# Designing a minibinder against phytanoyl-CoA dioxygenase

A glutamate stands on a helix of the target, phytanoyl-CoA dioxygenase from Pseudomonadota, bringing negative charge to a site that also has nonpolar side chains and neighbouring loops. An 89-residue minibinder is modelled against this site. All structures and binding changes here are computational predictions, not experimental observations.

Target sequence: MNTRHQRILSPEQIRDYRDTGYLNLRQVLDPKLLARLIATTERLYDEGRSLQQKSKHYDLEPAHTALAPRIRRISSPTELDSVYVEAAFDSILGDIAADLLGGAVKFYHSKINFKLPHGGAEIGWHQDWPVFPHTNTNLVALSVPLNPSRAINGCLQTIPGSHKLGPRSHWENGIYKLNCNHTMTREDFENVVDNELDVGDVVAHHGLAVHGSSQNRSDTLRTTYIIQYAAADSFAYTAPVVDSIHRNQMVRGEPATHARVETGIIELPPDFSAGYSGIYALQTAGKN

Starting binder sequence: MKITDKLVEEFKEEAKKAKTDEELKEVAERFFEKLDEALGKDVKDDEDKKFVLYVAKSFLNNNIPFSIDDFKYTLDYYVKVLKALLEDF

In silico complex, binder last:
């Protein structure tokens, strides 16, 4: 008997995800929930405008001022407003994650990325699993655009099939970069897909999918709520990159009594228990 | 029918007729003016309602700039979002 009673993805959609490592879903989010996410995210952004430096939840571009705010990330928004908990746990997003991960799914962390107009920073090529390695690779990130996402405003880019080729190193010359840029090949670049989305859409990407995003070269903001889920039988080896009071809470199905262990020797990220400087700082480390 | 739903439906019909990105921006500006006229007294001394109106305008402004064809394809969904953003009026 299938332990999932309300599958929402077709067998073809699940096959496409397994084959390519990503899946675009059109107009799947409830418009009322999306409206609440948009309004709450605008409020949180406005509340952060007077910050002078990064905080637990807020990461700022260097040019940030109260009159011209440039907040680039809110970490763990589920700790800031219940709408993000509702979206991550009690919406179609949990059903999508369960279909893609085999039924039993837990929350790992979430964030809101703001790719600001006129040069909002790129995010270099990376895989999620090497940053928070688990006993198996059954991790998925769901991206929920709060405004249209296009190549010109720095949409998510994926390399189809890259999730099948294993983890790449996120260290370069003894420095942890939180990217695998140095491993990218001409063939990788020839196969890049721009995941262009409208509000109400969702894109999922596998924990080993090679992905990134370019600079925002437009006049419009790109705001994305991103939720990381793990299969219930997948357990983290290392301290989390971002602490969350909701980490490991069940989203769908029952807690596992066993871990699925898939590999022998793995590359580890640094010990983030002493602090995490953020993706933007780490990706530029050693460029002095 | 609520005045905000009526104004959103009017916006929808005018947006369908727009032929260029510039015309669509003009349709949006007229819609904002009508919202201000209809809701001005409701928001005068209510900071929460002022913010809600601001969010609705910001949502639409962020969704217009890319392509009139893309916007028209998704217009029904955007209308549902707009109505939800304005439902407390």
């Amino acid at each position: 008997m299938n332990t999932r009673h309300q599958r929402i993805l077709s067998p073809e959609q699940i096959r496409d995800y397994r084959d390519t490592g990503y899946l675009n879903l059109r107009q799947v989010l409830d418009p009322k929930l999306l409206a609440r996410l948009i309004a709450t995210t605008e409020r949180l952004y406005d509340e952060g405008r007077s910050l002078q430096q990064k905080s637990k939840h807020y990461d700022l571009e260097p040019a940030h001022t109260a009159l011209a705010p440039r907040i680039r990330r809110i970490s763990s928004p589920t700790e800031l407003d219940s709408v993000y908990v509702e979206a991550a746990f009690d919406s179609i997003l949990g059903d999508i994650a369960a279909d893609l991960l085999g039924g039993a799914v837990k929350f790992y962390h979430s964030k809101i990325n703001f790719k600001l107009p006129h040069g909002g920073a790129e995010i270099g090529w990376h895989q999620d699993w090497p940053v928070f390695p688990h006993t198996n690779t059954n991790l998925v990130a769901l991206s929920v655009p709060l405004n249209p996402s296009r190549a010109i405003n720095g949409c998510l880019q994926t390399i189809p099939g890259s999730h099948k080729l294993g983890p790449r190193s996120h260290w370069e010359n003894g420095i942890y970069k939180l990217n695998c840029n140095h491993t990218m090949t001409r063939e990788d670049f020839e196969n890049v897909v721009d995941n262009e989305l409208d509000v109400g859409d969702v894109v999922a990407h596998h924990g080993l999918a090679v992905h990134g995003s370019s600079q925002n070269r437009s006049d419009t903001l790109r705001t994305t709520y991103i939720i990381q889920y793990a299969a219930a039988d997948s357990f983290a080896y290392t301290a989390p990159v971002v602490d969350s009071i909701h980490r490991n809470q069940m989203v769908r199905g029952e807690p596992a009594t066993h871990a699925r262990v898939e590999t022998g020797i793995i590359e580890l990220p640094p010990d983030f228990s002493a602090g995490y400087s953020g993706i933007y700082a780490l990706q530029t480390a050693g460029k002095n | 029918m609520k005045i905000t739903d009526k104004l959103v439906e009017e916006f929808k019909e005018e947006a369908k007729k727009a032929k260029t990105d510039e015309e669509l921006k003009e349709v949006a500006e007229r819609f904002f003016e009508k919202l201000d006229e209809a809701l001005g007294k409701d928001v005068k001394d209510d900071e929460d309602k002022k913010f809600v109106l601001y969010v609705a305008k910001s949502f639409l402004n962020n969704n217009i700039p890319f392509s009139i064809d893309d916007f028209k394809y998704t217009l029904d969904y955007y209308v549902k979002v707009l109505k939800a953003l304005l439902e407390d009026f």

The binder presents helix 3, helix 4 and the loop between them. Helix 3 crosses that glutamate, the target's Glu42, while helix 4 runs past the target's Val199 and Pro31. Each candidate makes replacements in the template, the best binder so far, and is compared with it.

## Helix 4 and the surface around the target's Pro31

Given Ala84 to Val, the first candidate is expected to fall short of the template in binding. Ala84, late in helix 4, rests against the target's Lys32. Valine keeps that contact and reaches Ala35, but the binder's Tyr77 loses touch with the target's Gln27. The extra bulk may nudge the helix out of place. The starting design remains the template.

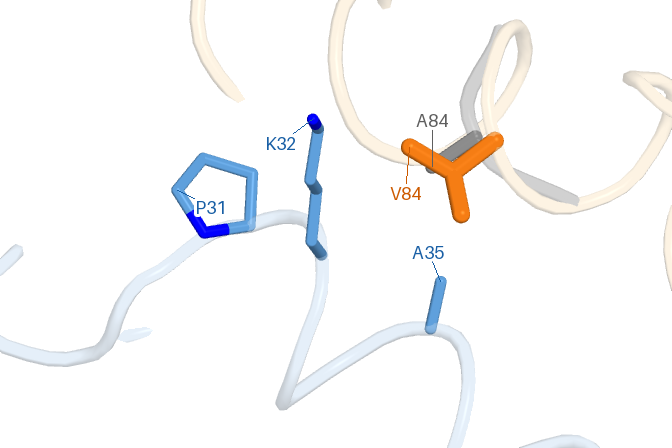
Ala84 to Val near the target's Pro31, Lys32 and Ala35, with the old side chain gray, the new one orange and target residues blue. Throughout, dashed lines are the polar contacts of just the one model drawn; the text counts only contacts that most of the models share.

Tyr77 to Leu is predicted to weaken binding greatly. The tyrosine lies against the target's Gln27, Pro31, Leu34, Val199 and Gly200, and hydrogen-bonds to the backbone of Leu29. With leucine, no reliable bound arrangement emerges. Leucine is hydrophobic but lacks the broad ring and hydroxyl, so it probably cannot fill the same role.

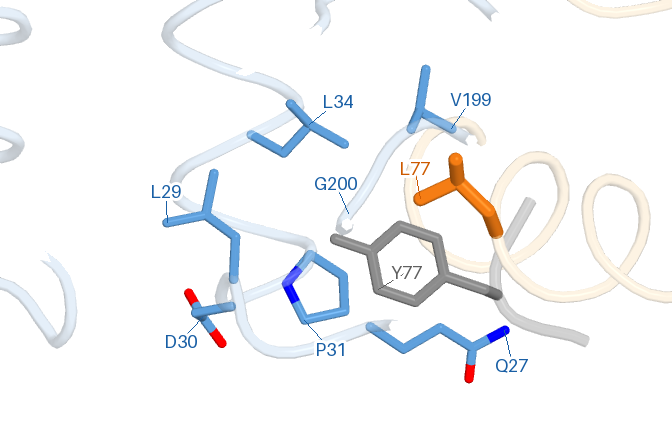
Tyr77 to Leu, overlaid on the template's pose, near the target's Leu29, Pro31, Leu34 and Val199.

## Helices 3 and 4 across the site

My prediction is that Phe51 to Tyr, Asn63 to Glu and Tyr77 to Leu together weaken binding sharply. In the template, helix 3 sets Phe51 against the target's Glu42, Arg43 and Asp46, and Asn63 against Pro148. This candidate cannot be placed confidently. Leu77 is already costly alone, so we learn little about its companions.

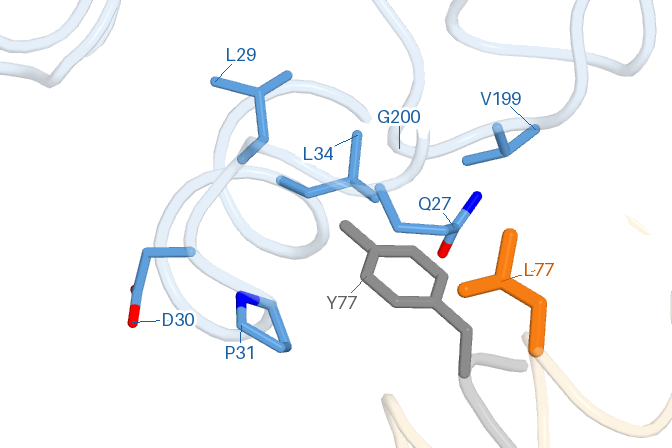
Tyr77 to Leu beside the target's Gln27, Leu29, Pro31 and Val199.

Should the binder carry Asp70 to Glu, Tyr78 to Ile and Val81 to Tyr, its predicted affinity falls steeply. Along helix 4, Asp70 forms a salt bridge with the target's Arg150, Tyr78 touches Val199, and Val81 sits on Pro31 and Ala35. The new complex is too uncertain to read. Tyrosine may crowd the space valine occupies, but no replacement is tested separately.

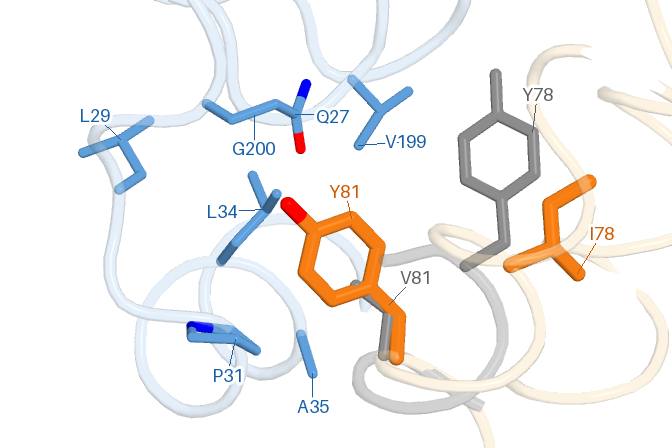
Val81 to Tyr and Tyr78 to Ile near the target's Pro31, Leu34, Ala35 and Val199.

Computed affinity after Val55 to Arg is much reduced. Val55, in helix 3, contacts the target's Ala39 and Glu42. Arginine retains both and adds a salt bridge to Glu42, yet the binder's Phe51 comes away from Glu42 and Arg43. A plausible reading is that a large side chain here disturbs neighbouring packing, at a cost the charge pair cannot repay.

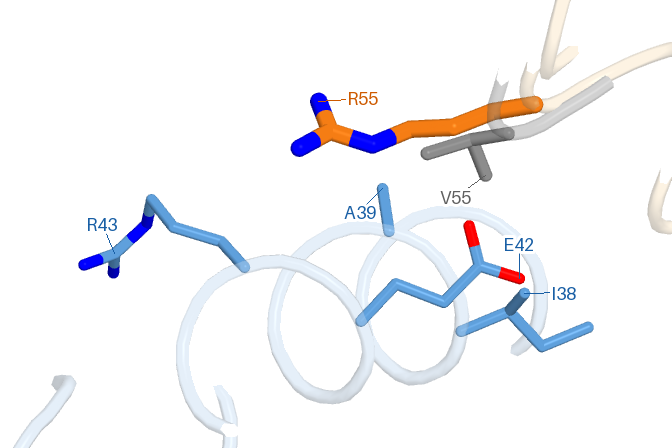
Val55 to Arg beside the target's Ile38, Ala39, Glu42 and Arg43.

Given Tyr77 to Asn, Tyr78 to Ser and Ala84 to Ile, the candidate is expected to bind far less well than the template. No dependable pose is found. Small polar side chains replace the helix 4 rings that meet the target's Val199, and position 84 grows beside Lys32. Both changes could matter, given the earlier single replacements.

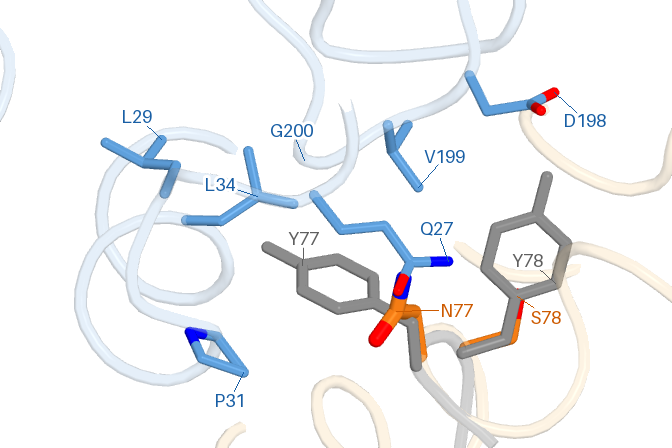
Tyr77 to Asn and Tyr78 to Ser, overlaid on the template's pose, near the target's Pro31, Asp198 and Val199.

Phe59 to Ala, Tyr77 to Glu and Ala84 to Leu are together predicted to weaken binding severely. Phe59, in helix 3, covers the target's Ile38 and Val199, which alanine is probably too short to do. Glutamate meanwhile brings charge to the largely nonpolar seat of Tyr77. The binder's placement is unresolved, and the loss cannot be apportioned.

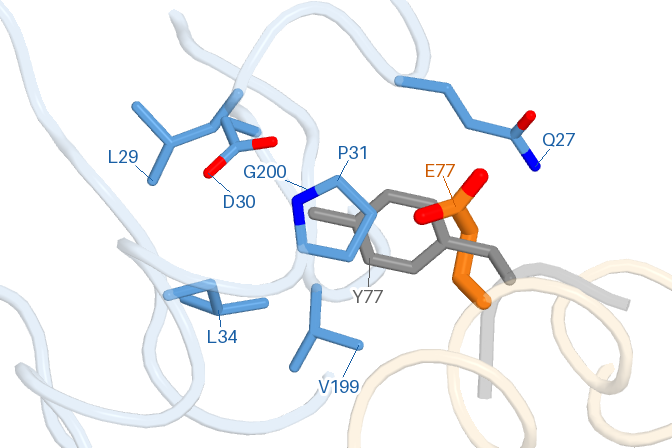
Tyr77 to Glu, overlaid on the template's pose, near the target's Leu29, Asp30, Pro31 and Leu34.

I expect Leu85 to Phe to weaken binding substantially. Leu85, near the end of helix 4, meets the target's Ala35, whereas phenylalanine yields no trustworthy complex. A rigid ring may fit poorly where the helices approach closely. The template is still the starting design.

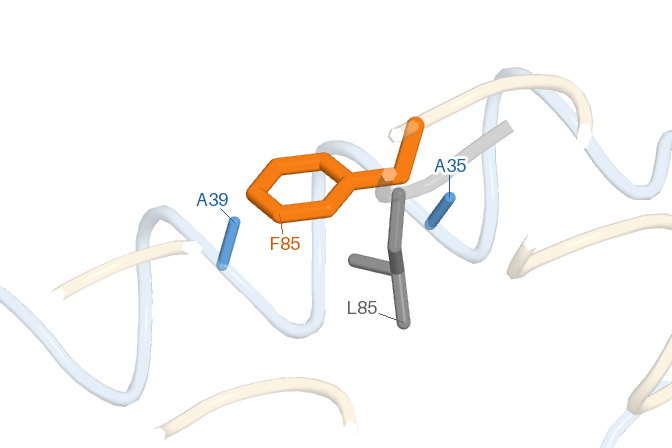
Leu85 to Phe, overlaid on the template's pose, beside the target's Ala35 and Ala39.

## Polar positions facing the target's Glu42, Pro148 and Asp198

Should the binder carry Asn62 to Lys, its predicted affinity rises. Asn62, in helix 3, only grazes the target's Asn147 and Pro148. Lysine lies against Asn147 and forms a salt bridge with Glu42. Unlike Arg55, it supplies that charge from a position with little packing to lose, which may explain the difference. This candidate becomes the template.

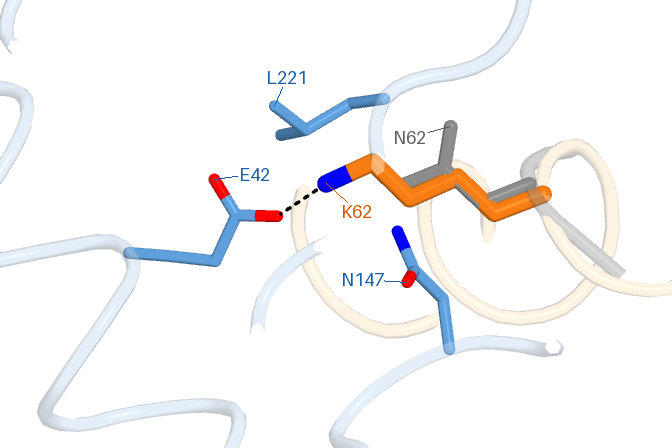
Asn62 to Lys near the target's Glu42, Asn147 and Leu221.

Modelled affinity after Tyr54 to Trp, Ser58 to Glu and Lys62 to Asn is greatly reduced. Tyr54 and Ser58, both in helix 3, just brush the target's Glu42. The candidate has no convincing pose, but it gives up the lysine behind the new salt bridge and puts an acid near Glu42, where repulsion is likely. Tryptophan's share is unknown.

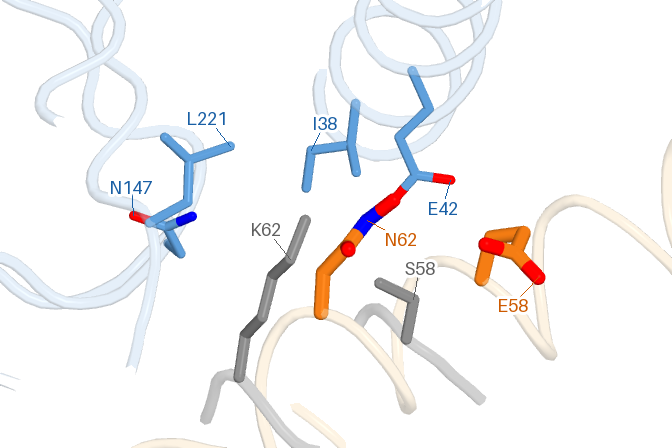
Lys62 to Asn and Ser58 to Glu near the target's Ile38, Glu42 and Asn147.

Given Asn63 to Asp, the candidate is expected to trail the template by a wide margin in binding. Both side chains contact the target's Pro148. Elsewhere, the binder's Lys62 leaves Asn147, while its Glu87 gains a salt bridge with the target's Lys32. These shifts hardly explain so large a loss, though a negative charge may be unwelcome against this proline.

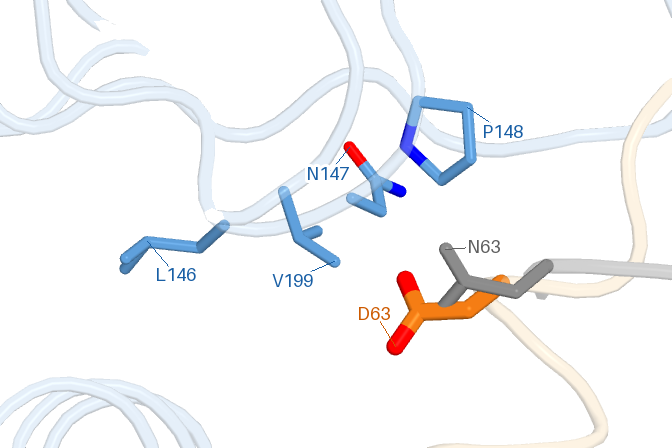
Asn63 to Asp beside the target's Asn147, Pro148 and Val199.

Asp42 to Gln, Ser58 to Lys and Tyr78 to Lys in the binder are together predicted to strengthen binding. The binder's position 42, in helix 2, makes no lasting target contact before or after. Lys58 turns serine's glancing touch into packing and a salt bridge with the target's Glu42. Tyr78 only skims the target in this template, whereas Lys78 pairs with Asp198 and lies against Val199. The binder's Thr74 also gains a hydrogen bond to Asp198.

Lysine's long hydrocarbon stem and charged tip plausibly suit both spots, although no single replacement can take the credit. All three pass into the new template.

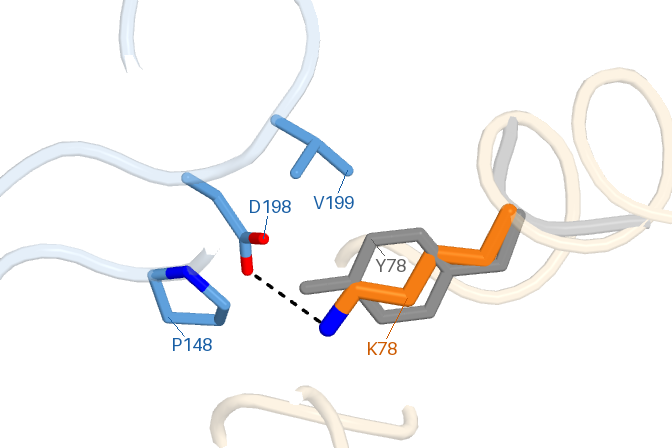
Tyr78 to Lys beside the target's Pro148, Asp198 and Val199.

## The connecting loop and its flanking helices

My prediction is that Phe66 to Tyr, Tyr77 to Arg and Lys80 to Arg weaken binding considerably. The loop's Phe66 nestles among the target's Pro148, Arg150, Ile152, Asn153 and Thr220. Tyrosine stays there, now hydrogen-bonding to Asn153 and Thr220. Arg80, like the lysine before it, touches Pro31.

Arg77 hydrogen-bonds to the backbone of the target's Gln27 and Leu29 but no longer covers Leu34, Val199 or Gly200. The binder's Val81 gains contact with Leu34, while its Lys78 leaves Val199. Lost nonpolar packing may outweigh the added hydrogen bonds.

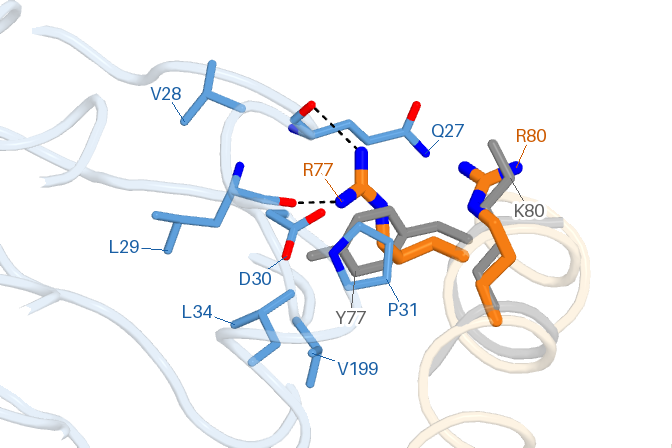
Tyr77 to Arg and Lys80 to Arg near the target's Gln27, Leu29, Pro31 and Leu34.

Should the binder carry Val55 to Phe, Lys58 to Arg and Val81 to Tyr, its computed affinity drops sharply. The bound geometry is uncertain. Arg58 preserves the charge facing the target's Glu42, so suspicion falls more on the rings replacing compact valines against Ala39 and Ala35. This candidate cannot confirm that.

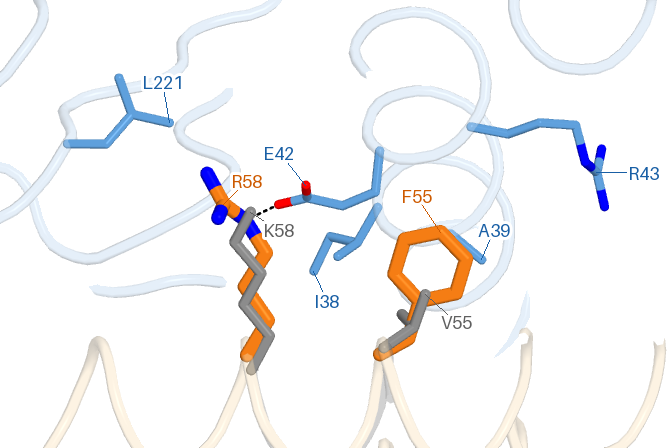
Val55 to Phe and Lys58 to Arg near the target's Ala39, Glu42 and Arg43.

Predicted affinity after Val55 to His, Pro65 to Trp and Phe66 to Thr is reduced. His55 keeps contact with the target's Glu42 and hydrogen-bonds to Asp46, but loses Ala39. In the loop, Thr66 retains only Pro148. Trp65, replacing a proline that scarcely reaches Thr220, spreads over Pro148, Arg150, Asn153 and Thr220. It may partly stand in for the missing phenylalanine, though contact with Ile152 is lost. The template stays as it is.

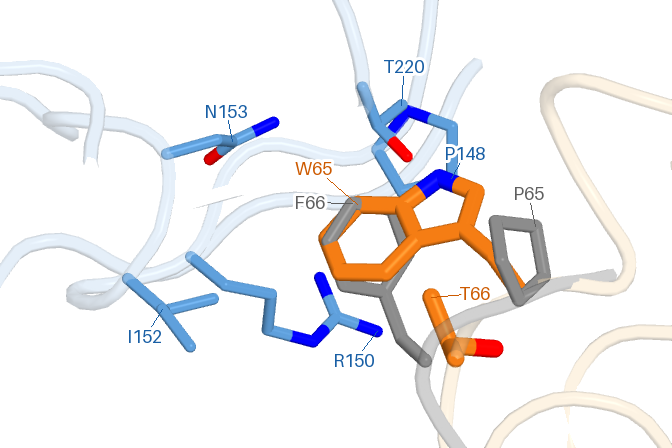
Phe66 to Thr and Pro65 to Trp among the target's Pro148, Arg150, Ile152, Asn153 and Thr220.

## The whole interface

The best design carries Asp42 to Gln, Ser58 to Lys, Asn62 to Lys and Tyr78 to Lys. It is predicted to bind far better than the starting design, with a confidently modelled interface.

Final binder sequence: MKITDKLVEEFKEEAKKAKTDEELKEVAERFFEKLDEALGKQVKDDEDKKFVLYVAKKFLNKNIPFSIDDFKYTLDYKVKVLKALLEDF

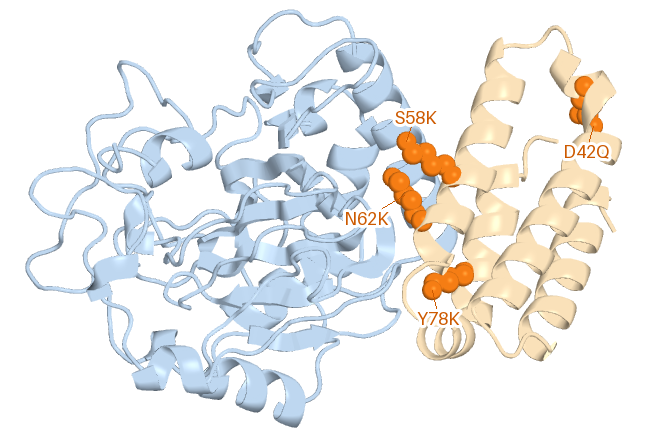
The final complex, with the target pale blue, the binder pale orange and side chains that differ from the start as orange spheres.

The predictions favor keeping the binder's Tyr77, with its ring by the target's Pro31, Leu34 and Val199 and its hydrogen bond to the Leu29 backbone. The best design also retains Phe51, Phe59 and Phe66 for packing and Asp70 opposite the target's Arg150, although these are only ever changed in combinations.

Around that core, the predictions favor lysines at lightly engaged binder positions: 62 and probably 58 facing the target's Glu42, and probably 78 facing Asp198. They disfavor aspartate at 63 and bulkier replacements for Val55, Ala84, Leu85 and, less certainly, Val81. Against this target, a new salt bridge or hydrogen bond appears most useful when it leaves the existing packing intact.